# An antibody Fv against the plug domain of a TonB-dependent receptor

The surface this antibody covers runs from short helical segments, through a loop, to an exposed β-strand, and it mixes hydrophobic side chains with charged ones. It belongs to the TonB-dependent receptor plug domain-containing protein of *Arsenicibacter rosenii*. All structures and binding changes here are computed, not measured, with each variant judged by the score a structure prediction model gives its interface.

Target sequence: MPAYLMVVDGKVMTMDEVKKNKAIDPNTIERVDVRKNEPALVLAYGPEAANGVVFVTLKKTAVVKKDPGK

Starting Fv: VH: EVQLVESGGGLVQPGGSLRLSCAASGFTLSDYDIHWVRQAPGKGLEWVAKIYTSGGSTYYADSVKGRFTISADTSKNTAYLQMNSLRAEDTAVYYCSRLDFIDGIFILKYWGQGTLVTVSS VL: DIQMTQSPSSLSASVGDRVTITCRASQDIGYGLAWYQQKPGKAPKLLIYSADNLQSGVPSRFSGSRSGTDFTLTISSLQPEDFATYYCQQQSSPYPWTFGQGTKVEIK

Here is the predicted structure of the unmutated complex.
Amino acid sequence: MPAYLMVVDGKVMTMDEVKKNKAIDPNTIERVDVRKNEPALVLAYGPEAANGVVFVTLKKTAVVKKDPGK
Amino acid sequence: EVQLVESGGGLVQPGGSLRLSCAASGFTLSDYDIHWVRQAPGKGLEWVAKIYTSGGSTYYADSVKGRFTISADTSKNTAYLQMNSLRAEDTAVYYCSRLDFIDGIFILKYWGQGTLVTVSS
Amino acid sequence: DIQMTQSPSSLSASVGDRVTITCRASQDIGYGLAWYQQKPGKAPKLLIYSADNLQSGVPSRFSGSRSGTDFTLTISSLQPEDFATYYCQQQSSPYPWTFGQGTKVEIK
Repeated sequence: MPAYLMVVDGKVMTMDEVKKNKAIDPNTIERVDVRKNEPALVLAYGPEAANGVVFVTLKKTAVVKKDPGK
Repeated sequence: EVQLVESGGGLVQPGGSLRLSCAASGFTLSDYDIHWVRQAPGKGLEWVAKIYTSGGSTYYADSVKGRFTISADTSKNTAYLQMNSLRAEDTAVYYCSRLDFIDGIFILKYWGQGTLVTVSS
Repeated sequence: DIQMTQSPSSLSASVGDRVTITCRASQDIGYGLAWYQQKPGKAPKLLIYSADNLQSGVPSRFSGSRSGTDFTLTISSLQPEDFATYYCQQQSSPYPWTFGQGTKVEIK
């Protein structure tokens, strides 16, 4: 099982952080983009991106809560 | 052991109604999205609807909107698909499936064995 | 909605043959593609997720690959238990989930 780096609405997260914090509600997902075998990923995100990156775009319906609720 | 068991299929006339059940065991229904996917005889798979009972979220394919209603009873660990105004093109085996999180993506991993709905005069 | 186009719709092959099935996405989905196997009267079984990740318990003769929006399922040496219908599914846009129309692999 490869260990992907997660990027959720631009925030870099490890798989363990996503699982531990319940950071992804499947009902809020607009799009998932799995990227692998791209040398630029390691350049942009560091060595943790070597096996690939999963980019998650969340739905904008709850945008009003995005920054104050961090 | 994760299991899903569909029931409630049968023969119905056009315009009729049926209610399908998806009994879950080995996991708590309210922790997962439950999806219905159907397969017409000799045809491929078509996504129908989903429910996430804890969040109250439902989504429907355009082909069934306004006719089908997905619901759940968490005390019975069971999801339901209420099918109204049935048409010949709704004839299919109906599967329920659990959406799982695997390596950062959501995928339909666990499937029941299906229940046949036949809509015929 | 993302459309998935599978080819061929059916094929005949002998035990031991190398079998290749393709699926094309109507837009860029990255590696967001799953492959399922379905035998008559049975539910689909997950073989591959994220285009090339083999699901636990699936024989190593199954593999997946991606070239742009074209995806390939390969069975390196066909076995008698591999006669089934195969479906791809895009994992990029979840509502609605969309599937290819299927490829039936039959014994020659």

Numbering is sequential along each chain. Antibody residues are labelled heavy or light, and all others belong to the target. Each variant is built on the best design so far, called the reference, which at first is the starting Fv.

## Heavy p.Tyr59Trp/p.Phe106Lys and light p.Gly30Asp

Heavy Tyr59 hydrogen-bonds to Lys59, heavy Phe106 in CDR-H3 rests on Ile24, Pro26 and Ile29, and light Gly30 grazes Asp33, Val34 and Arg35. With all three replaced, the variant is far inferior by the score and has no reliable pose. A charged lysine plausibly suits the hydrophobic patch poorly, although the other replacements may contribute.

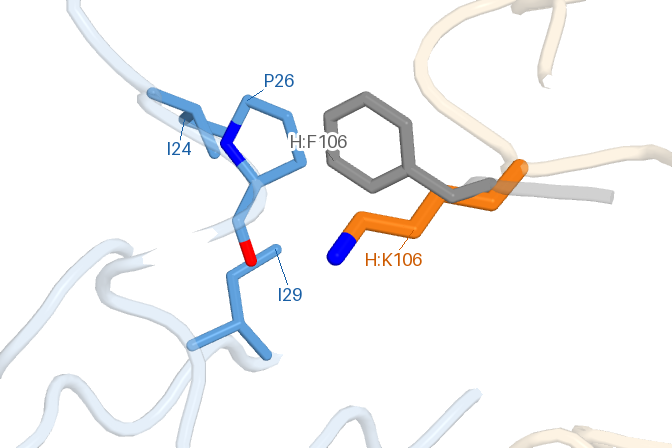
Heavy p.Phe106Lys is overlaid on the reference pose beside Ile24, Pro26 and Ile29, with the old side chain gray, the new one orange and target residues blue. Only one of the repeated predictions is pictured each time, with dashes for its possible hydrogen bonds; the description keeps to bonds found in a majority of the models.

## Heavy p.Asp33Phe/p.Ser57Ala

Heavy Asp33 in CDR-H1 lies at the fringe of Pro26 and Asn27, while heavy Ser57 in CDR-H2 hydrogen-bonds to Asn27. The score rates this pair inferior, and the model cannot place the antibody with confidence. Alanine lacks the bonding hydroxyl, and phenylalanine may crowd the turn.

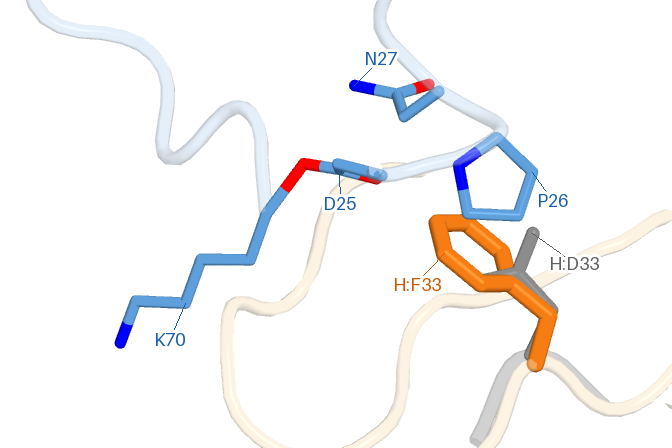
Heavy p.Asp33Phe is shown with Asp25, Pro26 and Asn27.

## Heavy p.Asp33Asn/p.Asp103Asn and light p.Gly30Tyr

Heavy Asp33 and light Gly30 make only glancing contacts, and heavy Asp103 lies against Met1 and Tyr4. This variant is superior by the score and becomes the reference.

Light Tyr30 now lies across Asp33 and Arg35 of the target strand, and light Gln27 gains a hydrogen bond to Arg31. Heavy Asn33 meets Pro26, while heavy Asn103 only brushes Pro2, Tyr4 and Met15. The ring's added surface and the removal of two charges near nonpolar residues could both help, but their shares cannot be separated.

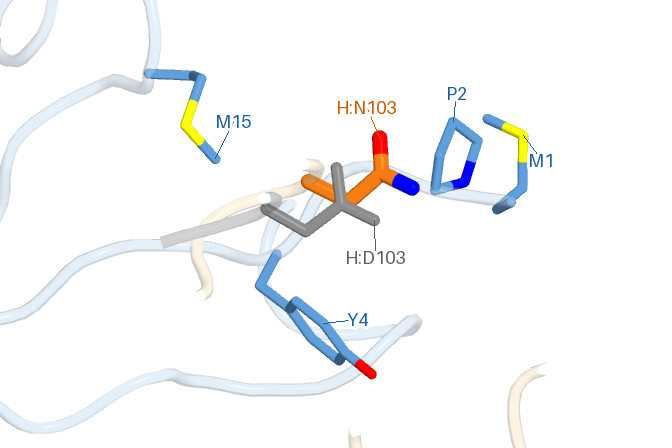
Heavy p.Asp103Asn is shown with Met1, Pro2, Tyr4 and Met15.

## Heavy p.Tyr59Thr and light p.Tyr31Arg/p.Ser93Tyr

Light Tyr31 in CDR-L1 pairs its backbone with Val34, packs against Val34 and Lys36, and hydrogen-bonds to Asn37. Heavy Tyr59 bonds to Lys59, and light Ser93 skims Glu30. By the score the variant is far inferior, with no dependable pose. One possible cause is that arginine trades a packed ring for a positive charge beside Arg35 and Lys36.

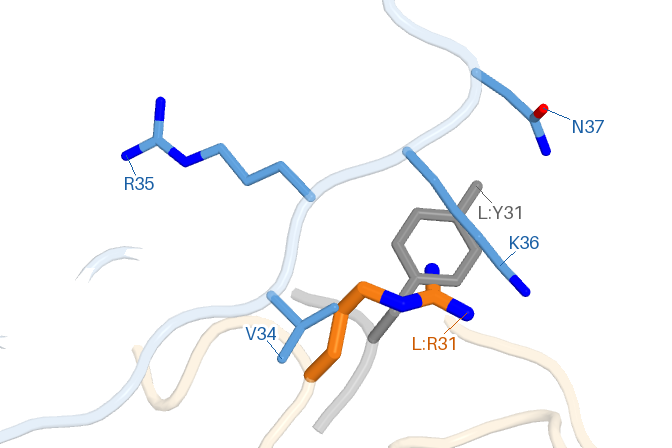
Light p.Tyr31Arg is shown with Val34, Arg35, Lys36 and Asn37.

## Light p.Tyr31Asn/p.Pro94Asp

Here the strand-binding light Tyr31 changes together with light Pro94, which sits on Ile29. The result is again far inferior by the score, and its placement is uncertain. Both replacements put small polar groups where rings met nonpolar surface, so either could be responsible.

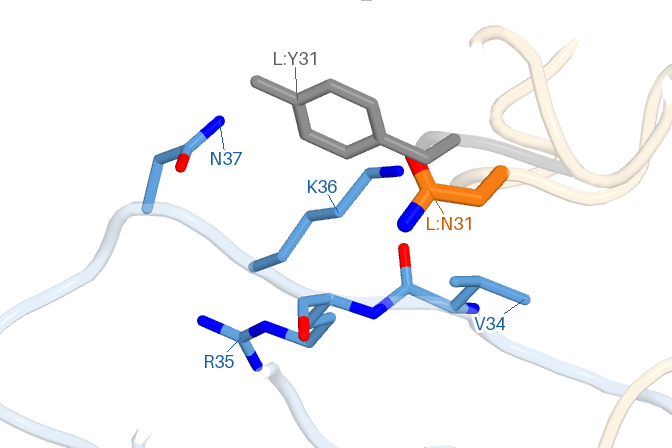
Light p.Tyr31Asn is overlaid on the reference pose beside Val34 through Asn37.

## Heavy p.Ile105Val and light p.Asp52Ala

Heavy Ile105 contacts Val34 and Val54, and light Asp52 in CDR-L2 forms a salt bridge with Lys36. Shortening both gives a design that is inferior by the score and lacks a trustworthy pose. Valine offers less hydrophobic reach and alanine cannot pair with lysine, so two interactions probably suffer together.

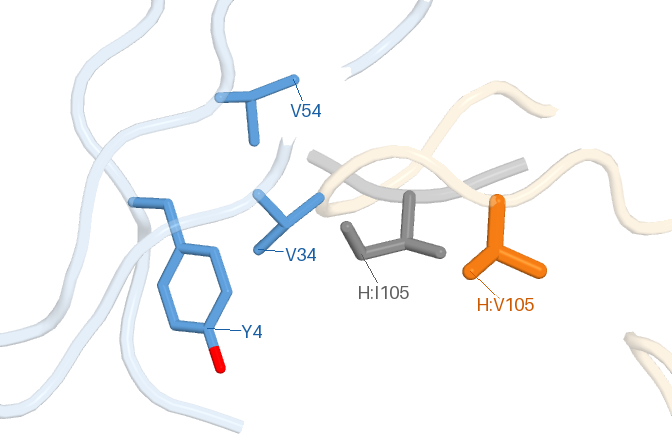
Heavy p.Ile105Val is shown with Tyr4, Val34 and Val54.

## Light p.Gly32Arg

Light Gly32 lies just within reach of Val34. Arginine here is inferior by the score, and no convincing complex emerges. There may be too little room for a long, charged side chain so near the paired backbones.

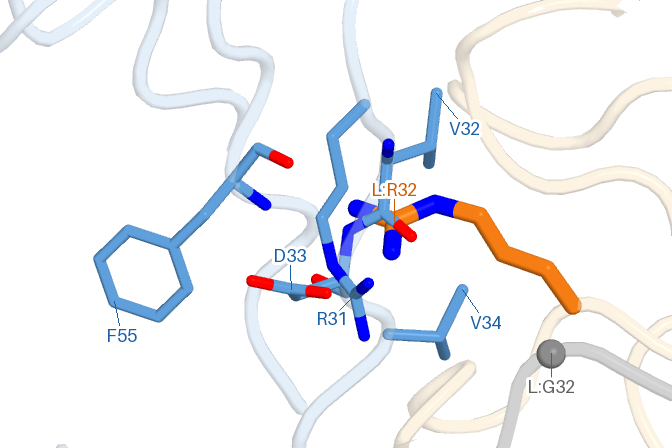
Light p.Gly32Arg is overlaid on the reference pose beside Arg31 through Val34 and Phe55.

## Heavy p.Ser57Arg/p.Tyr59Arg

In the reference, heavy Ser57 leans on Asn27 and heavy Tyr59 hydrogen-bonds to Lys59. The double arginine proves superior by the score and is carried forward.

Heavy Arg57 keeps the Asn27 contact and reaches Asp25 to form a salt bridge. Heavy Arg59 bonds to the Asn27 backbone, although it also brings a like charge near Lys59. Light Ser92 gains contact with Arg31. Long, positive hydrogen-bond donors appear to suit this turn, but neither arginine is tested alone.

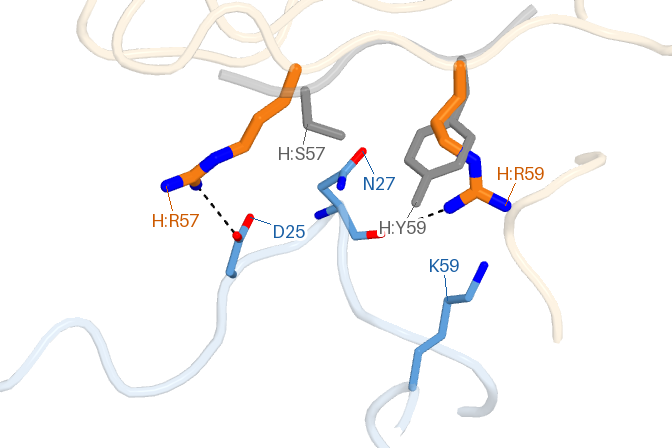
Heavy p.Ser57Arg/p.Tyr59Arg is shown with Asp25, Asn27 and Lys59.

## Light p.Asp52Ile

This replacement alters only light Asp52, the salt-bridge partner of Lys36. The score marks it far inferior, and the pose is unresolved. Isoleucine offers the lysine neither charge nor a hydrogen bond, which suggests that the ion pair matters, though the branched shape may add to the cost.

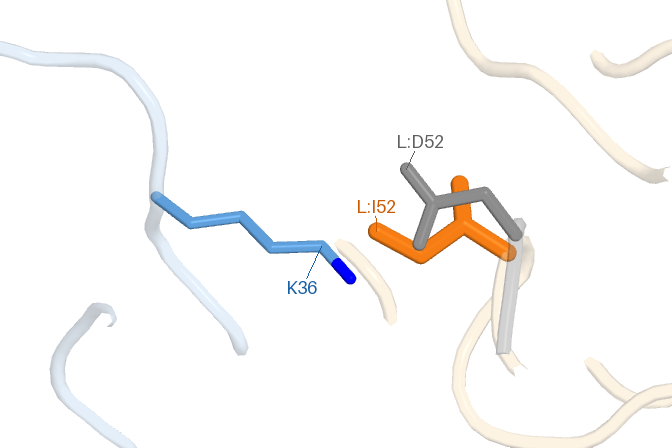
Light p.Asp52Ile is overlaid on the reference pose beside Lys36.

## Light p.Tyr31Leu

Light Tyr31, which touches Val34, Lys36 and Asn37, now changes by itself. Leucine is far inferior by the score.

It preserves the backbone pairing and packs along Val34, Arg35 and Lys36, but the Asn37 hydrogen bond disappears. Light Ser50 also loses its bond to Lys36, and heavy Arg59 its bond to the Asn27 backbone, while light Ser92 gains one to Asp33. Hydrophobic bulk alone seems insufficient where tyrosine supplies both a flat ring and a hydroxyl.

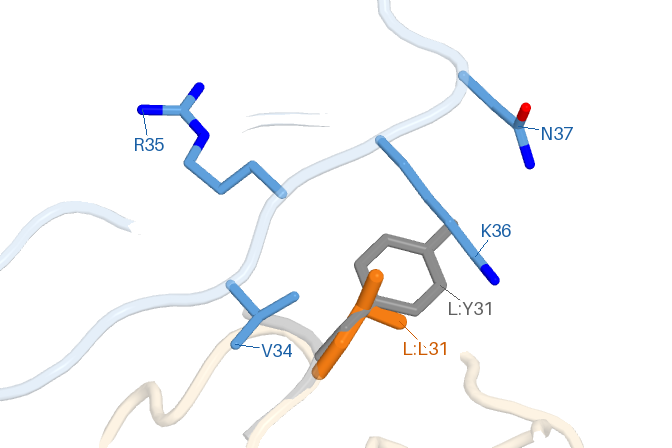
Light p.Tyr31Leu is shown with Val34, Arg35, Lys36 and Asn37.

## Heavy p.Arg57Ser and light p.Tyr30Ser/p.Ser50Gly

Heavy Arg57 pairs with Asp25, light Tyr30 covers Asp33 and Arg35, and light Ser50 makes a backbone-mediated hydrogen bond with Lys36. Trimming all three leaves a variant far inferior by the score, without a credible pose. Losing a salt bridge and an aromatic contact at once is a likely cause, and glycine may also loosen CDR-L2.

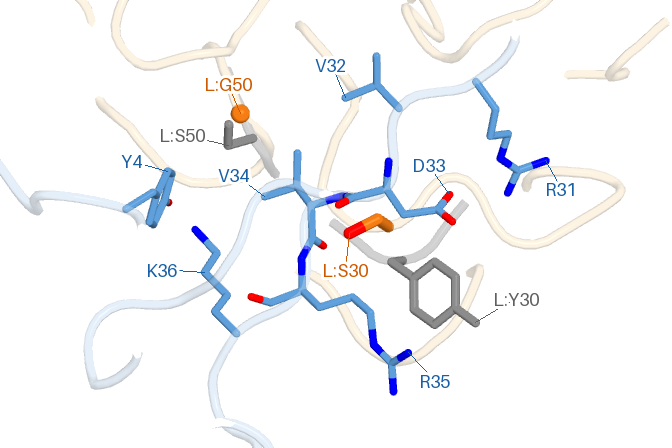
Light p.Tyr30Ser/p.Ser50Gly is overlaid on the reference pose beside Tyr4 and Arg31 through Lys36.

## Light p.Tyr30Asn/p.Tyr31Phe/p.Ser92Pro

Light Tyr30 and light Tyr31 lie along the target strand, and light Ser92 in CDR-L3 touches Arg31 and hydrogen-bonds to the Val32 backbone. Far inferior by the score, this variant cannot be positioned reliably. Proline has no backbone NH to donate, phenylalanine lacks the hydroxyl for Asn37, and asparagine covers less surface. Any of these could undermine the strand contact.

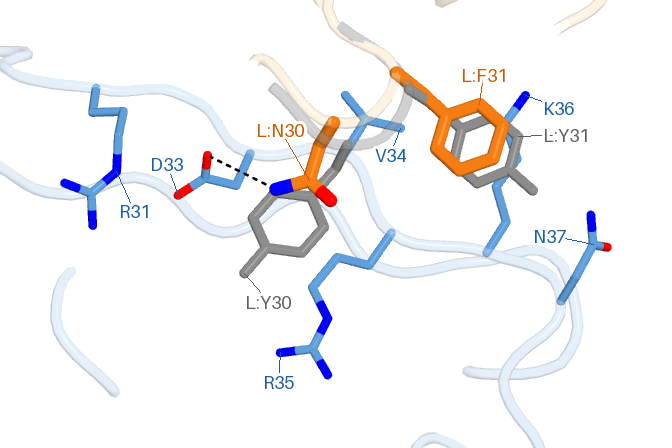
Light p.Tyr30Asn/p.Tyr31Phe is shown with Arg31 and Asp33 through Asn37.

## Light p.Tyr30Phe/p.Ser50Ala/p.Pro94Arg

The original residues meet Asp33 and Arg35 (light Tyr30), Lys36 (light Ser50) and Ile29 (light Pro94). The combination is inferior by the score.

Light Phe30 and light Ala50 keep their predecessors' contacts, whereas light Arg94 leaves Ile29 and only grazes Glu30. Several heavy-chain contacts with Pro26 and Asn27 lapse, although heavy Tyr52 gains one. The missing proline is the likeliest cause, but it is not isolated.

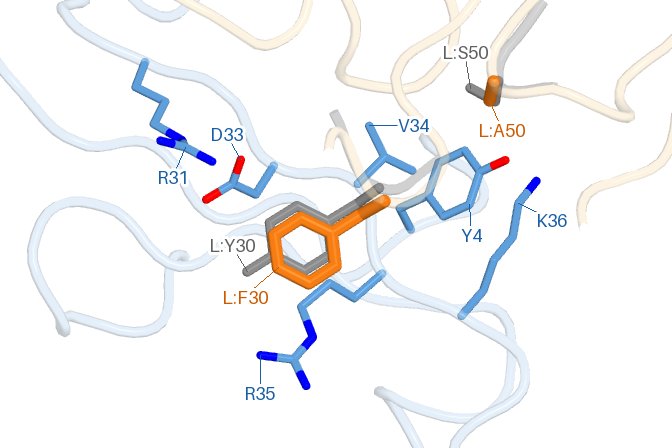
Light p.Tyr30Phe/p.Ser50Ala is shown with Tyr4, Arg31 and Asp33 through Lys36.

## Light p.Tyr49Ile

Light Tyr49 is a framework residue that by now only skims Met1. Isoleucine is superior by the score, and this variant becomes the reference.

Light Ile49 has no persistent target contact. Heavy Asn33 no longer packs against Pro26, and light Asn53 loses its bond to Lys36. The contacts do not explain the gain.

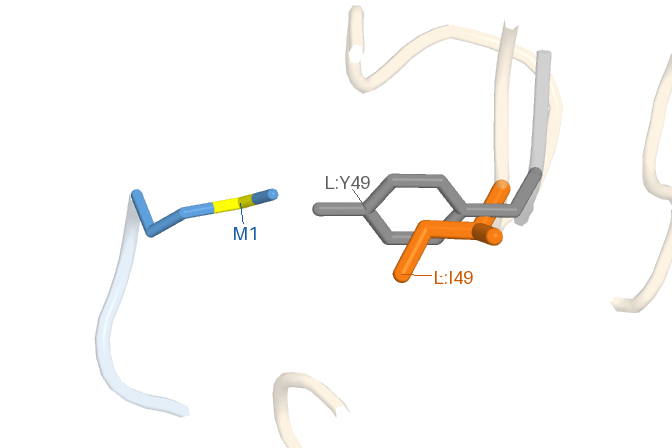
Light p.Tyr49Ile is shown with Met1.

## Heavy p.Leu99Phe

Heavy Leu99, at the base of CDR-H3, rests on Pro26. The score finds phenylalanine inferior.

The ring makes no lasting target contact, and its neighbours rearrange. Heavy Phe106 exchanges Ile24 for Val32, heavy Phe101 leaves Lys19, and heavy Ile102 and Ile105 pick up Met1 and Tyr4, respectively. The larger residue probably disturbs the fit of the loop.

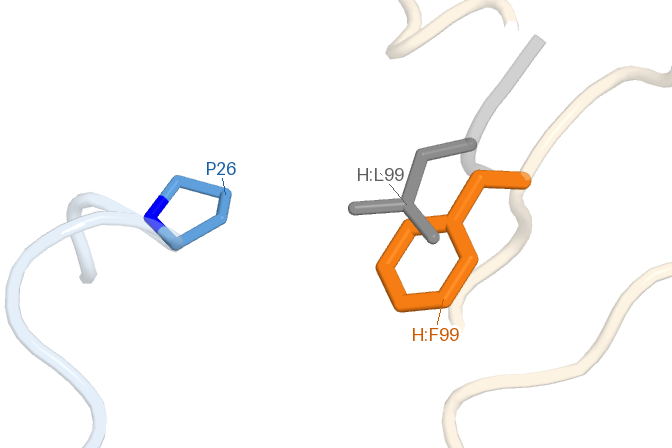
Heavy p.Leu99Phe is shown with Pro26.

## Light p.Asp52Glu/p.Asn53Phe/p.Tyr95Ala

Light Asp52 pairs with Lys36, and light Asn53 hydrogen-bonds to Tyr4. Light Tyr95 bonds to the Pro26 backbone and lies against Asn27. Their joint replacement is far inferior by the score.

The pose shifts, none of the new residues holds a stable contact, and heavy Phe101 leaves Val18 and Lys19. Retaining the negative charge with glutamate does not preserve the salt bridge here, though the other two replacements could be what displaces it.

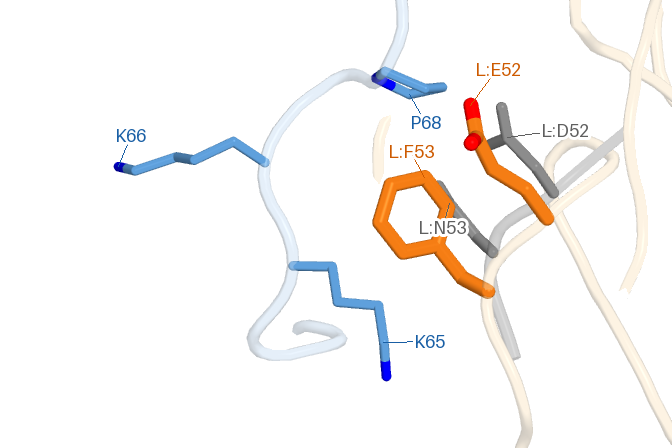
Light p.Asp52Glu/p.Asn53Phe is shown near Lys65, Lys66 and Pro68, with the reference antibody overlaid on the variant's pose.

## Light p.Asn53Ile/p.Gln91Asp

Light Asn53 bonds to Tyr4, while light Gln91 makes faint contact with Val32 and Val34. This design comes out inferior by the score.

Light Ile53 only brushes Met1, Tyr4 and Lys36, and light Asp91 stays marginal at Val32. The bond from light Gln27 to Arg31 and the packing of light Tyr95 on Asn27 are lost. Giving up the Tyr4 hydrogen bond and placing a charge beside valine are both plausible costs.

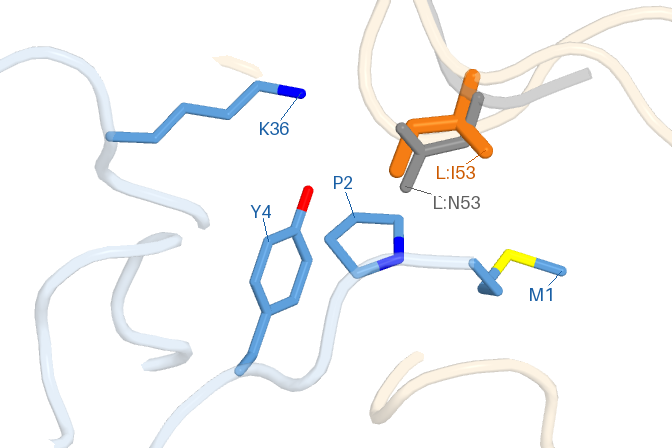
Light p.Asn53Ile is shown with Met1, Pro2, Tyr4 and Lys36.

## The resulting design and what the target asks of a binder

The best design carries heavy p.Asp33Asn/p.Ser57Arg/p.Tyr59Arg/p.Asp103Asn and light p.Gly30Tyr/p.Tyr49Ile. It is far superior to the starting Fv by the score, and its interface is predicted with confidence.

Final Fv: VH: EVQLVESGGGLVQPGGSLRLSCAASGFTLSDYNIHWVRQAPGKGLEWVAKIYTSGGRTRYADSVKGRFTISADTSKNTAYLQMNSLRAEDTAVYYCSRLDFINGIFILKYWGQGTLVTVSS VL: DIQMTQSPSSLSASVGDRVTITCRASQDIYYGLAWYQQKPGKAPKLLIISADNLQSGVPSRFSGSRSGTDFTLTISSLQPEDFATYYCQQQSSPYPWTFGQGTKVEIK

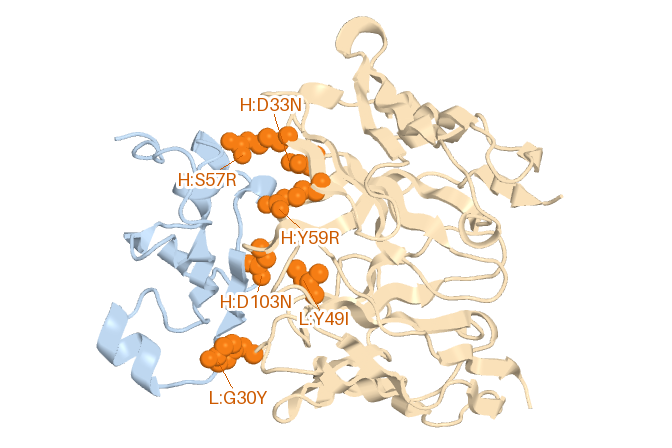
The final complex is shown with the target pale blue, the antibody pale orange and the side chains that differ from the start as orange spheres.

Along the strand from Arg31 to Arg35 and the loop after it, the predictions favor backbone pairing through light Ser92 and light Tyr31, an aromatic ring at light 30, and an aspartate at light 52 facing Lys36. Single replacements give the firmest support to light Tyr31 and light Asp52.

Around Ile24, Pro26 and Ile29, they favor well-fitted nonpolar residues: heavy Leu99, heavy Phe106 and light Pro94, with heavy Phe101 nearby on Val18 and Lys19. Asp25 and Asn27 appear to suit long positive donors at heavy 57 and 59, alongside heavy Lys50 and light Tyr95, and Tyr4 a polar partner at light 53. These preferences rest mostly on combined replacements and modelled contacts.

The predictions argue against arginine at light 32, phenylalanine at heavy 99, and aliphatic substitutes for light Tyr31 or light Asp52. More tentatively, they discourage charges against the hydrophobic patch and proline where a backbone must pair with the target strand.